# Side-chain requirements of a minibinder against an Lrp/AsnC family regulator

The target is a bacterial Lrp/AsnC family transcriptional regulator.

Target sequence: MVSALVLLKIARGKINEVGQQLAELKGVTEVYSVSGRYDLVAVIRVKDNESLADLVTGQMLHVDGILDSETLIAFRVFSEHDLASMFSIGLE

Starting minibinder sequence: SNEEREYYREAFRYLAGLSPGERQIFIRAFQAELRGEDASAYRREVLQFLARQGGNPEHFLFFYAVNTLPPELLREFIRRLQ

Predicted structure:
Amino acid sequence: MVSALVLLKIARGKINEVGQQLAELKGVTEVYSVSGRYDLVAVIRVKDNESLADLVTGQMLHVDGILDSETLIAFRVFSEHDLASMFSIGLE
Amino acid sequence: SNEEREYYREAFRYLAGLSPGERQIFIRAFQAELRGEDASAYRREVLQFLARQGGNPEHFLFFYAVNTLPPELLREFIRRLQ
Repeated sequence: MVSALVLLKIARGKINEVGQQLAELKGVTEVYSVSGRYDLVAVIRVKDNESLADLVTGQMLHVDGILDSETLIAFRVFSEHDLASMFSIGLE
Repeated sequence: SNEEREYYREAFRYLAGLSPGERQIFIRAFQAELRGEDASAYRREVLQFLARQGGNPEHFLFFYAVNTLPPELLREFIRRLQ
């Protein structure tokens, strides 16, 4: 499984429409409406990096109203030993 | 790897440097995740806080990385934040 966050800036007046369209895409598990630097945050879970690229570039690009986006790929950053070692020596 | 361990140390420093009230926004979301509850309202609160605080992408990724830790490590992370 591969997880990602997509931070999106949306054209004025289109936030709800775009949010609904993104939520309908296979692999988009959650869409949050926020305010500030971004308007929407989409959570993606797919089986592999190829599926992630297909979803983001092949499907999300077709949704009208997206002004800007940033895709953050969630690292699988743990070895259980490594993370436990980190906690054992303290989080300084 | 050393890079990955340092990444989680940076995430901890960011969260630990928040005010107690701000940390609680994150802790509630993490606790809901551990309990297997519907955490969507808590996650929304975190994401909204981050978007208002300037929208630094690194801070969004810190939250997501910690929130997806294995349960035993997430529990320890929360304990140390409190």

All structures and binding outcomes described here are computational predictions, and none has been measured.

## Helices 3 to 5 against the target's sheet and terminal helix

The first variant carries R44D in binder helix 3, where the arginine lies against target Y32. Predicted binding is far weaker than for the starting design, which serves as the initial reference. No reliable bound arrangement emerges, plausibly because aspartate is too short and polar to cover the aromatic ring as arginine does.

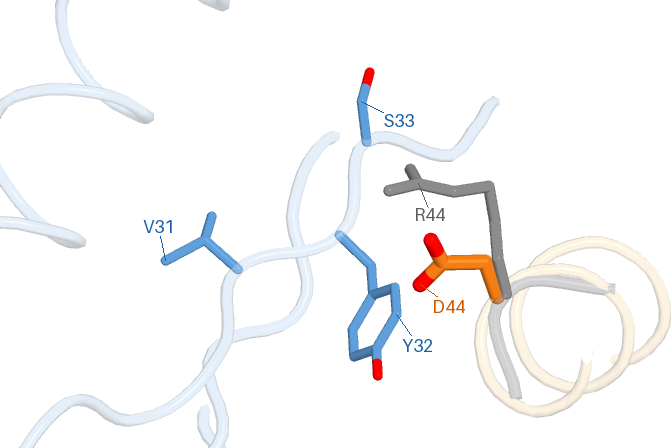
R44D laid onto the reference pose, with the old side chain in gray, the new one in orange and target V31, Y32 and S33 in blue. Throughout, dashed lines are the polar contacts of just the one model drawn; the text follows the consensus of the predictions, so the two can differ.

In helix 5, F77L replaces a phenylalanine that contacts target F87. Predicted binding is essentially unchanged, and the reference stands. Leucine keeps the contact, suggesting that an aliphatic side chain serves here as well as a ring.

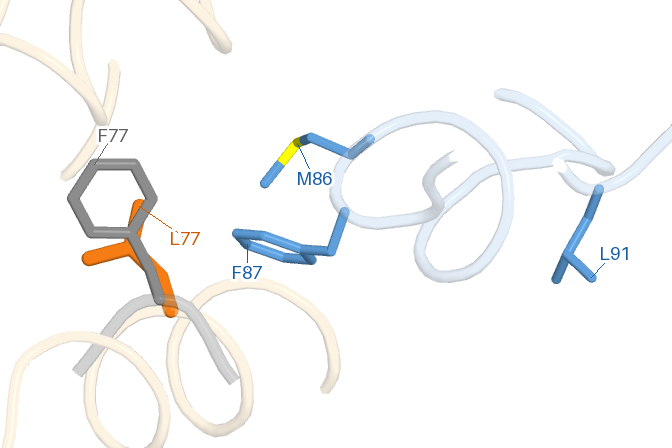
F77L beside target M86, F87 and L91.

L47V shortens a helix 3 leucine that rests on target Y32 and V41. The variant is predicted to bind more weakly and is set aside. Its placement on the target is uncertain, but valine probably lacks the reach to fill the space between these two strand residues.

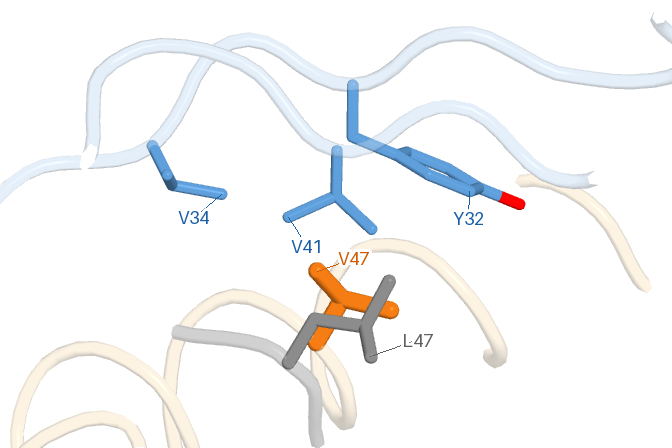
L47V with target Y32, V34 and V41.

Y64L, in helix 4, removes a tyrosine that hydrogen bonds to target S3 and lies against S3, L5 and A74. Predicted binding is stronger, and this variant becomes the reference. Leucine gives up the hydrogen bond but keeps all three neighbors and adds target A4, so a compact nonpolar group appears to suit this largely hydrophobic patch. Elsewhere, the backbone of binder S40 gains a hydrogen bond to target Y32, while binder R43 comes near the similarly charged target R45.

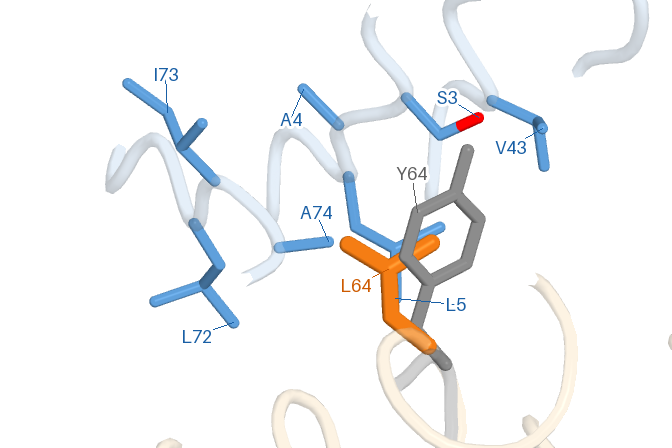
Y64L among target S3, A4, L5, V43, L72, I73 and A74.

R52T+P57R alters a helix 3 arginine that grazes target S35 and a helix 4 proline seated on target E70 and L72. The pair weakens predicted binding and is not retained. Threonine remains marginal, while the new arginine forms a salt bridge with target E70 but loses L72. The ion pair may not repay the loss of proline's packing and rigidity, although the two substitutions are not separated.

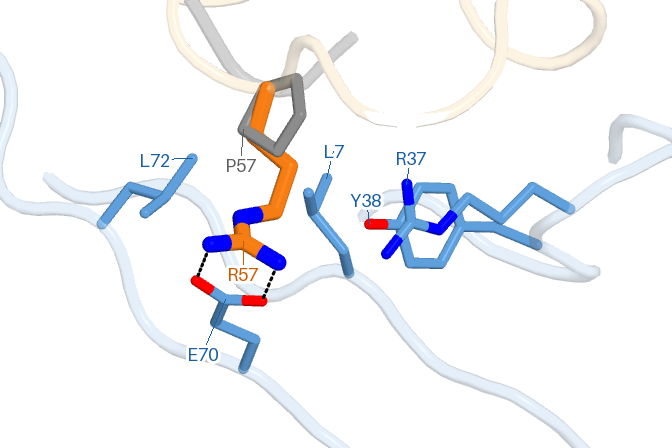
P57R near target L7, R37, Y38, E70 and L72.

L73F enlarges a helix 5 leucine whose partner in the reference is target L83. There is little change in predicted binding, so leucine stays. The ring reaches target E80 as well as L83, but lying beside a charged residue apparently adds little.

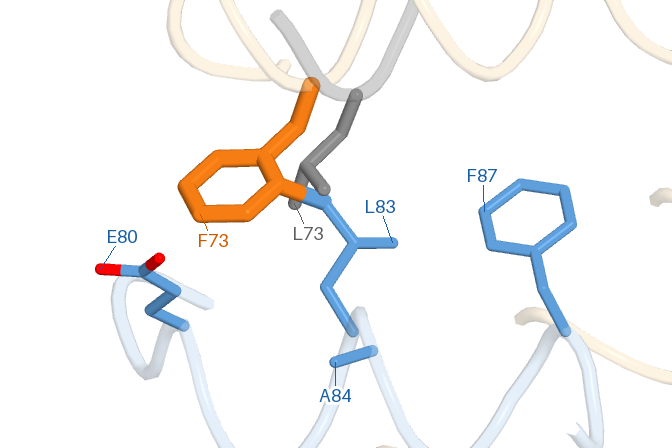
L73F facing target E80, L83, A84 and F87.

L73T puts a smaller, more polar residue at the same contact with target L83. Predicted binding again matches the reference, which is kept. Threonine still meets L83, and binder E4 picks up a contact with target V77. Position 73 thus seems tolerant of differences in size.

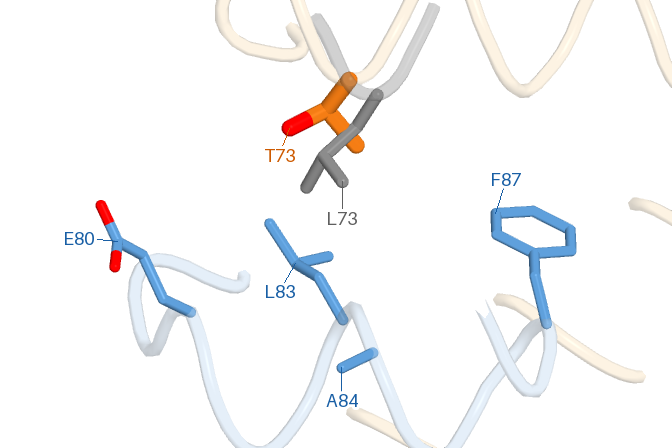
L73T facing target E80, L83, A84 and F87.

## The central sheet and its flanking loops

G55P changes the loop between helices 3 and 4, where the glycine backbone hydrogen bonds to target R37. Predicted binding is much weaker, and glycine is retained. The complex cannot be modelled with confidence. Proline restricts backbone angles and lacks an amide hydrogen, either of which could disrupt this turn.

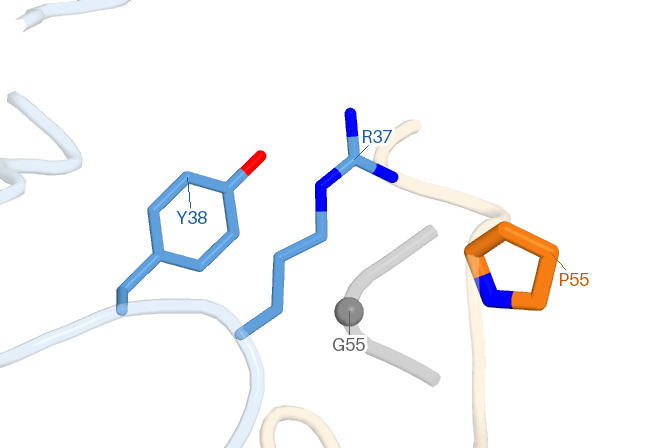
G55P laid onto the reference pose beside target R37 and Y38.

L64R introduces a charge where leucine contacts target S3, A4, L5 and A74. The result is far weaker predicted binding, and the reference is unchanged. No dependable pose is found, consistent with the cost of burying a long, charged group in a patch that favors leucine over tyrosine.

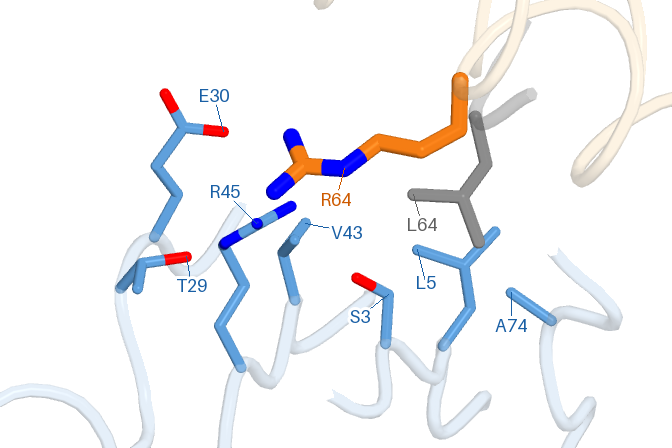
L64R with target S3, L5, T29, E30, V43, R45 and A74.

T68K+L73V replaces a helix 4 threonine at the fringe of target S3 and A74, along with the leucine on target L83. This variant is expected to bind much more weakly and is dropped. Its contacts cannot be assigned reliably. Since position 73 accepts threonine, which resembles valine in shape, suspicion falls on the lysine, which may crowd the patch around binder L64.

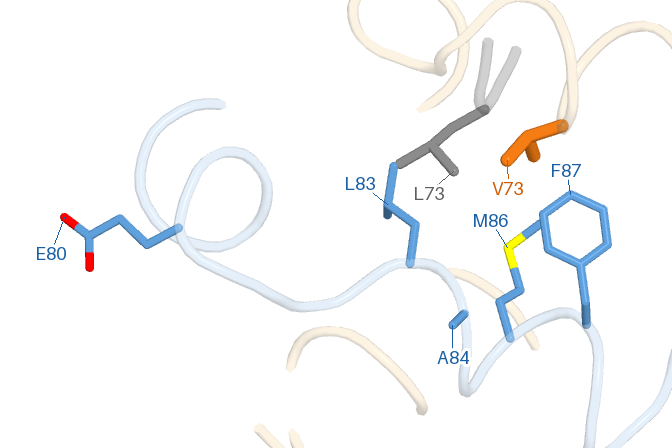
L73V near target E80, L83, A84, M86 and F87.

E4M+G55F removes a helix 1 glutamate that touches target F78 and sits near the like charge of target D82, together with the glycine bonded to target R37. Predicted binding weakens sharply, so neither substitution is kept. The model offers no trustworthy complex. A loop that needs glycine would explain both this result and G55P, though the methionine may contribute.

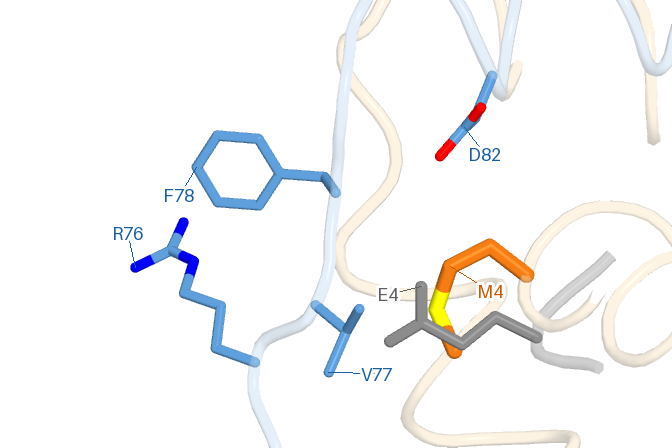
E4M beside target R76, V77, F78 and D82.

R43W replaces a helix 3 arginine that forms a salt bridge with target E30, hydrogen bonds to and lies against target Y32, and sits close to target R45. Binding is predicted to be far weaker, and arginine remains. The variant has no well-defined bound position. Losing the polar interactions while adding a rigid, bulky ring probably outweighs any relief of charge repulsion.

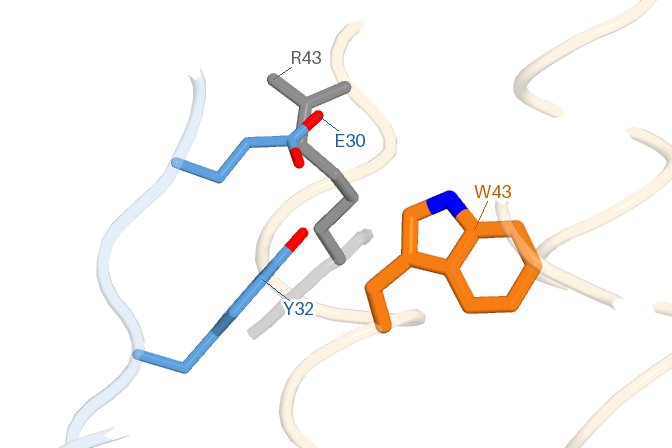
R43W next to target E30 and Y32.

In helix 4, L61V trims a leucine that leans on target L72. Predicted binding is weaker, and the substitution is discarded. Valine still touches L72, and binder R9 gains a contact with target I89, so the contacts do not explain the loss. Valine's shorter reach or lower helix propensity may be responsible.

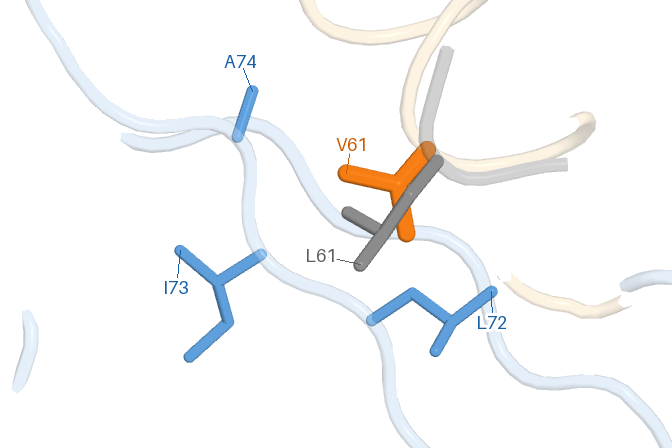
L61V alongside target L72, I73 and A74.

R9E+R43L reverses the charge of a helix 1 arginine that only brushes target M86, I89, G90 and L91, and removes the arginine engaging target E30 and Y32. Much weaker predicted binding follows, and the reference holds. No convincing docked structure results. As with R43W, loss of the salt bridge to E30 is a likely cause, but an effect of R9E cannot be excluded.

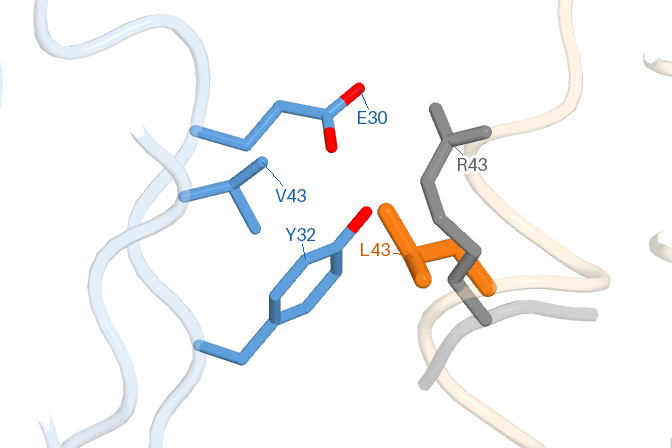
R43L with target E30, Y32 and V43.

## The sheet margins and the target's C-terminal segment

N67W places a large aromatic group in helix 4, where asparagine makes no consistent contact with the target. Predicted binding strengthens, making Y64L+N67W the reference. Tryptophan lies against target V43 and R45, although a salt bridge between binder R5 and target D82 is lost. The indole probably helps by covering nonpolar surface that asparagine cannot reach.

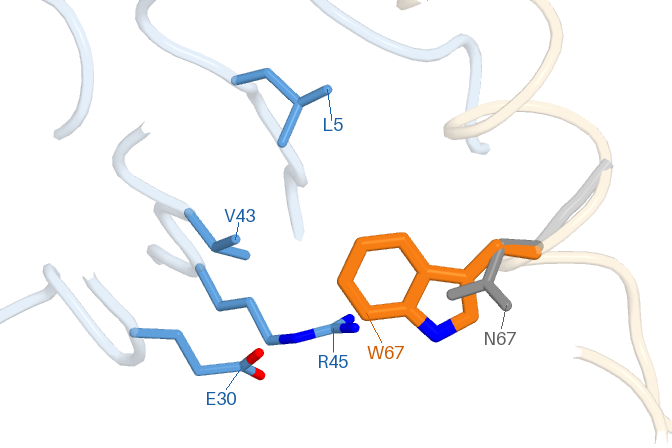
N67W with target L5, E30, V43 and R45.

R52L exchanges the helix 3 arginine at the edge of target S35 for a hydrophobic residue. Predicted binding stays about level, and the substitution is not adopted. Leucine only skims target S35 and G36. Binder Q48 trades its hydrogen bond to S35 for simple packing, and binder R5 leaves target S85. Position 52 appears peripheral, which points toward P57R as the liability in R52T+P57R.

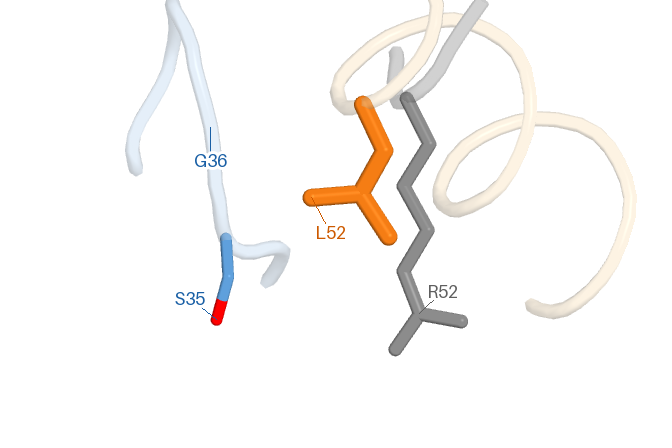
R52L beside target S35 and G36.

R5F+F60I changes a helix 1 arginine lying along target S85, M86 and I89 and a helix 4 phenylalanine nestled against target L5, L7 and Y38. Predicted binding is far weaker, and both original residues stay. The binding geometry is unresolved. Isoleucine may fail to fill the space occupied by the ring, but either substitution could account for the loss.

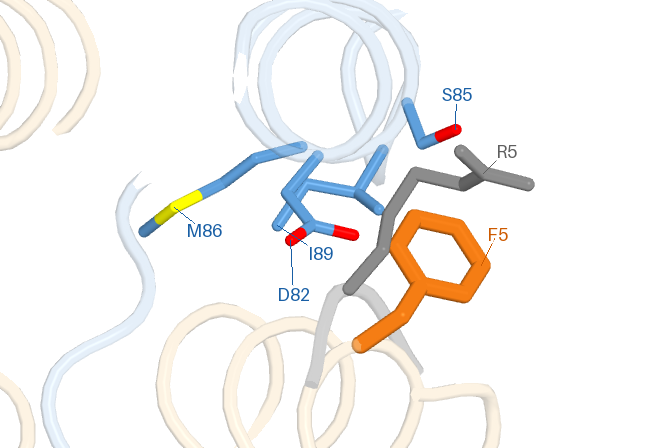
R5F near target D82, S85, M86 and I89.

L73E brings a negative charge to the helix 5 contact with target L83. The variant has weaker predicted binding and is not carried forward. Glutamate finds no stable partner, binder R5 loses target S85 and M86, and binder G55 loses a backbone hydrogen bond to target Y38. Given the tolerance of phenylalanine and threonine, charge is the likely problem, especially with target E80 nearby.

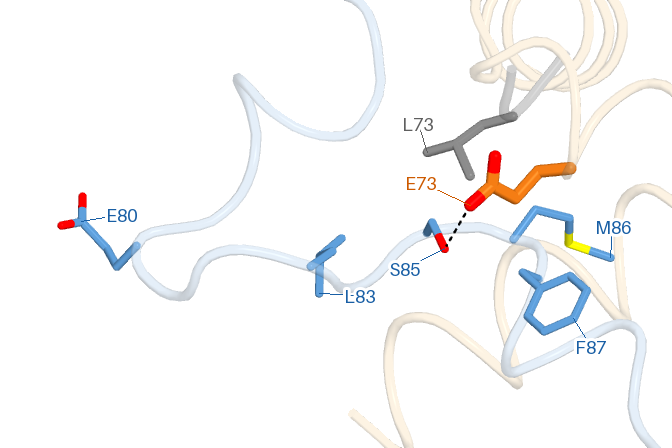
L73E with target E80, L83, S85, M86 and F87.

Y7M+L61Q replaces a helix 1 tyrosine that has no persistent target contact and the helix 4 leucine on target L72. Predicted binding is stronger, and both substitutions enter the reference. Methionine meets target F75, while glutamine hydrogen bonds to the backbone of target I73. Binder R5 regains its salt bridge with target D82 but leaves S85, and binder R52 hydrogen bonds to target S35. Binder L64 exchanges target S3 for L72, and binder G55 loses its bond to target Y38. Glutamine can satisfy a strand's backbone group as leucine and valine cannot, and methionine adds nonpolar contact, but the gain cannot be assigned to either alone.

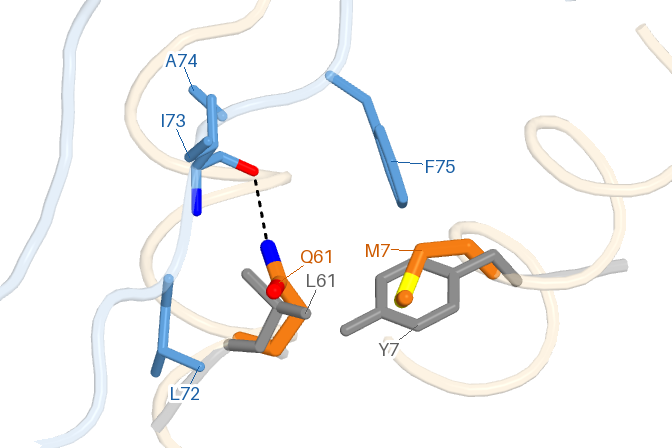
L61Q and Y7M along target L72, I73, A74 and F75.

## The interface as a whole

The best design is Y7M+L61Q+Y64L+N67W, whose predicted binding is far stronger than that of the start and whose interface is modelled with confidence.

Its sequence is: SNEEREMYREAFRYLAGLSPGERQIFIRAFQAELRGEDASAYRREVLQFLARQGGNPEHFQFFLAVWTLPPELLREFIRRLQ

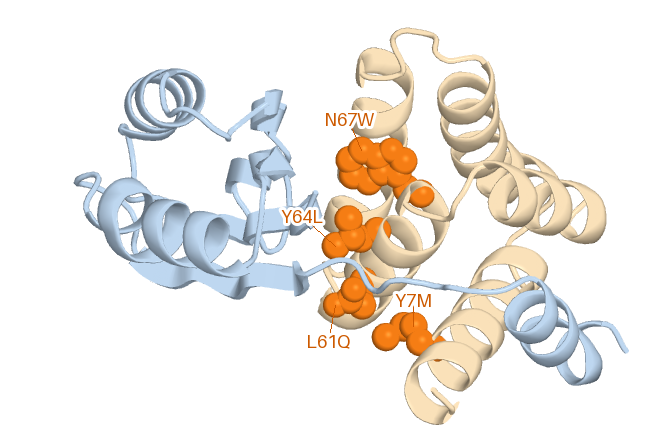
The whole final complex, with the target in pale blue, the binder in pale orange and the side chains that differ from the start as orange spheres.

The predictions favor a binder that covers the target's sheet with well-fitted hydrophobic side chains. In helix 4, these are leucine at 64 against target A4, L5 and L72 to A74, and tryptophan at 67 over target V43. Binder F60 covers target L5, L7 and Y38, though its importance rests on a paired substitution. Helix 3 is best served by leucine at 47, arginine at 44 along target Y32, and arginine at 43 opposite target E30. Methionine at 7 and glutamine at 61 are favored as a pair, supplying nonpolar contact with target F75 and a hydrogen bond to the target backbone.

Against the target's terminal helix, the predictions allow more freedom: position 77 accepts phenylalanine or leucine, and position 73 accepts uncharged residues of several sizes. They disfavor arginine at 64, acidic residues at 44 or 73, valine at 47 or 61, and replacement of binder G55 or R43. With less certainty, because each appears only in a pair, they also argue against arginine at 57 and lysine at 68.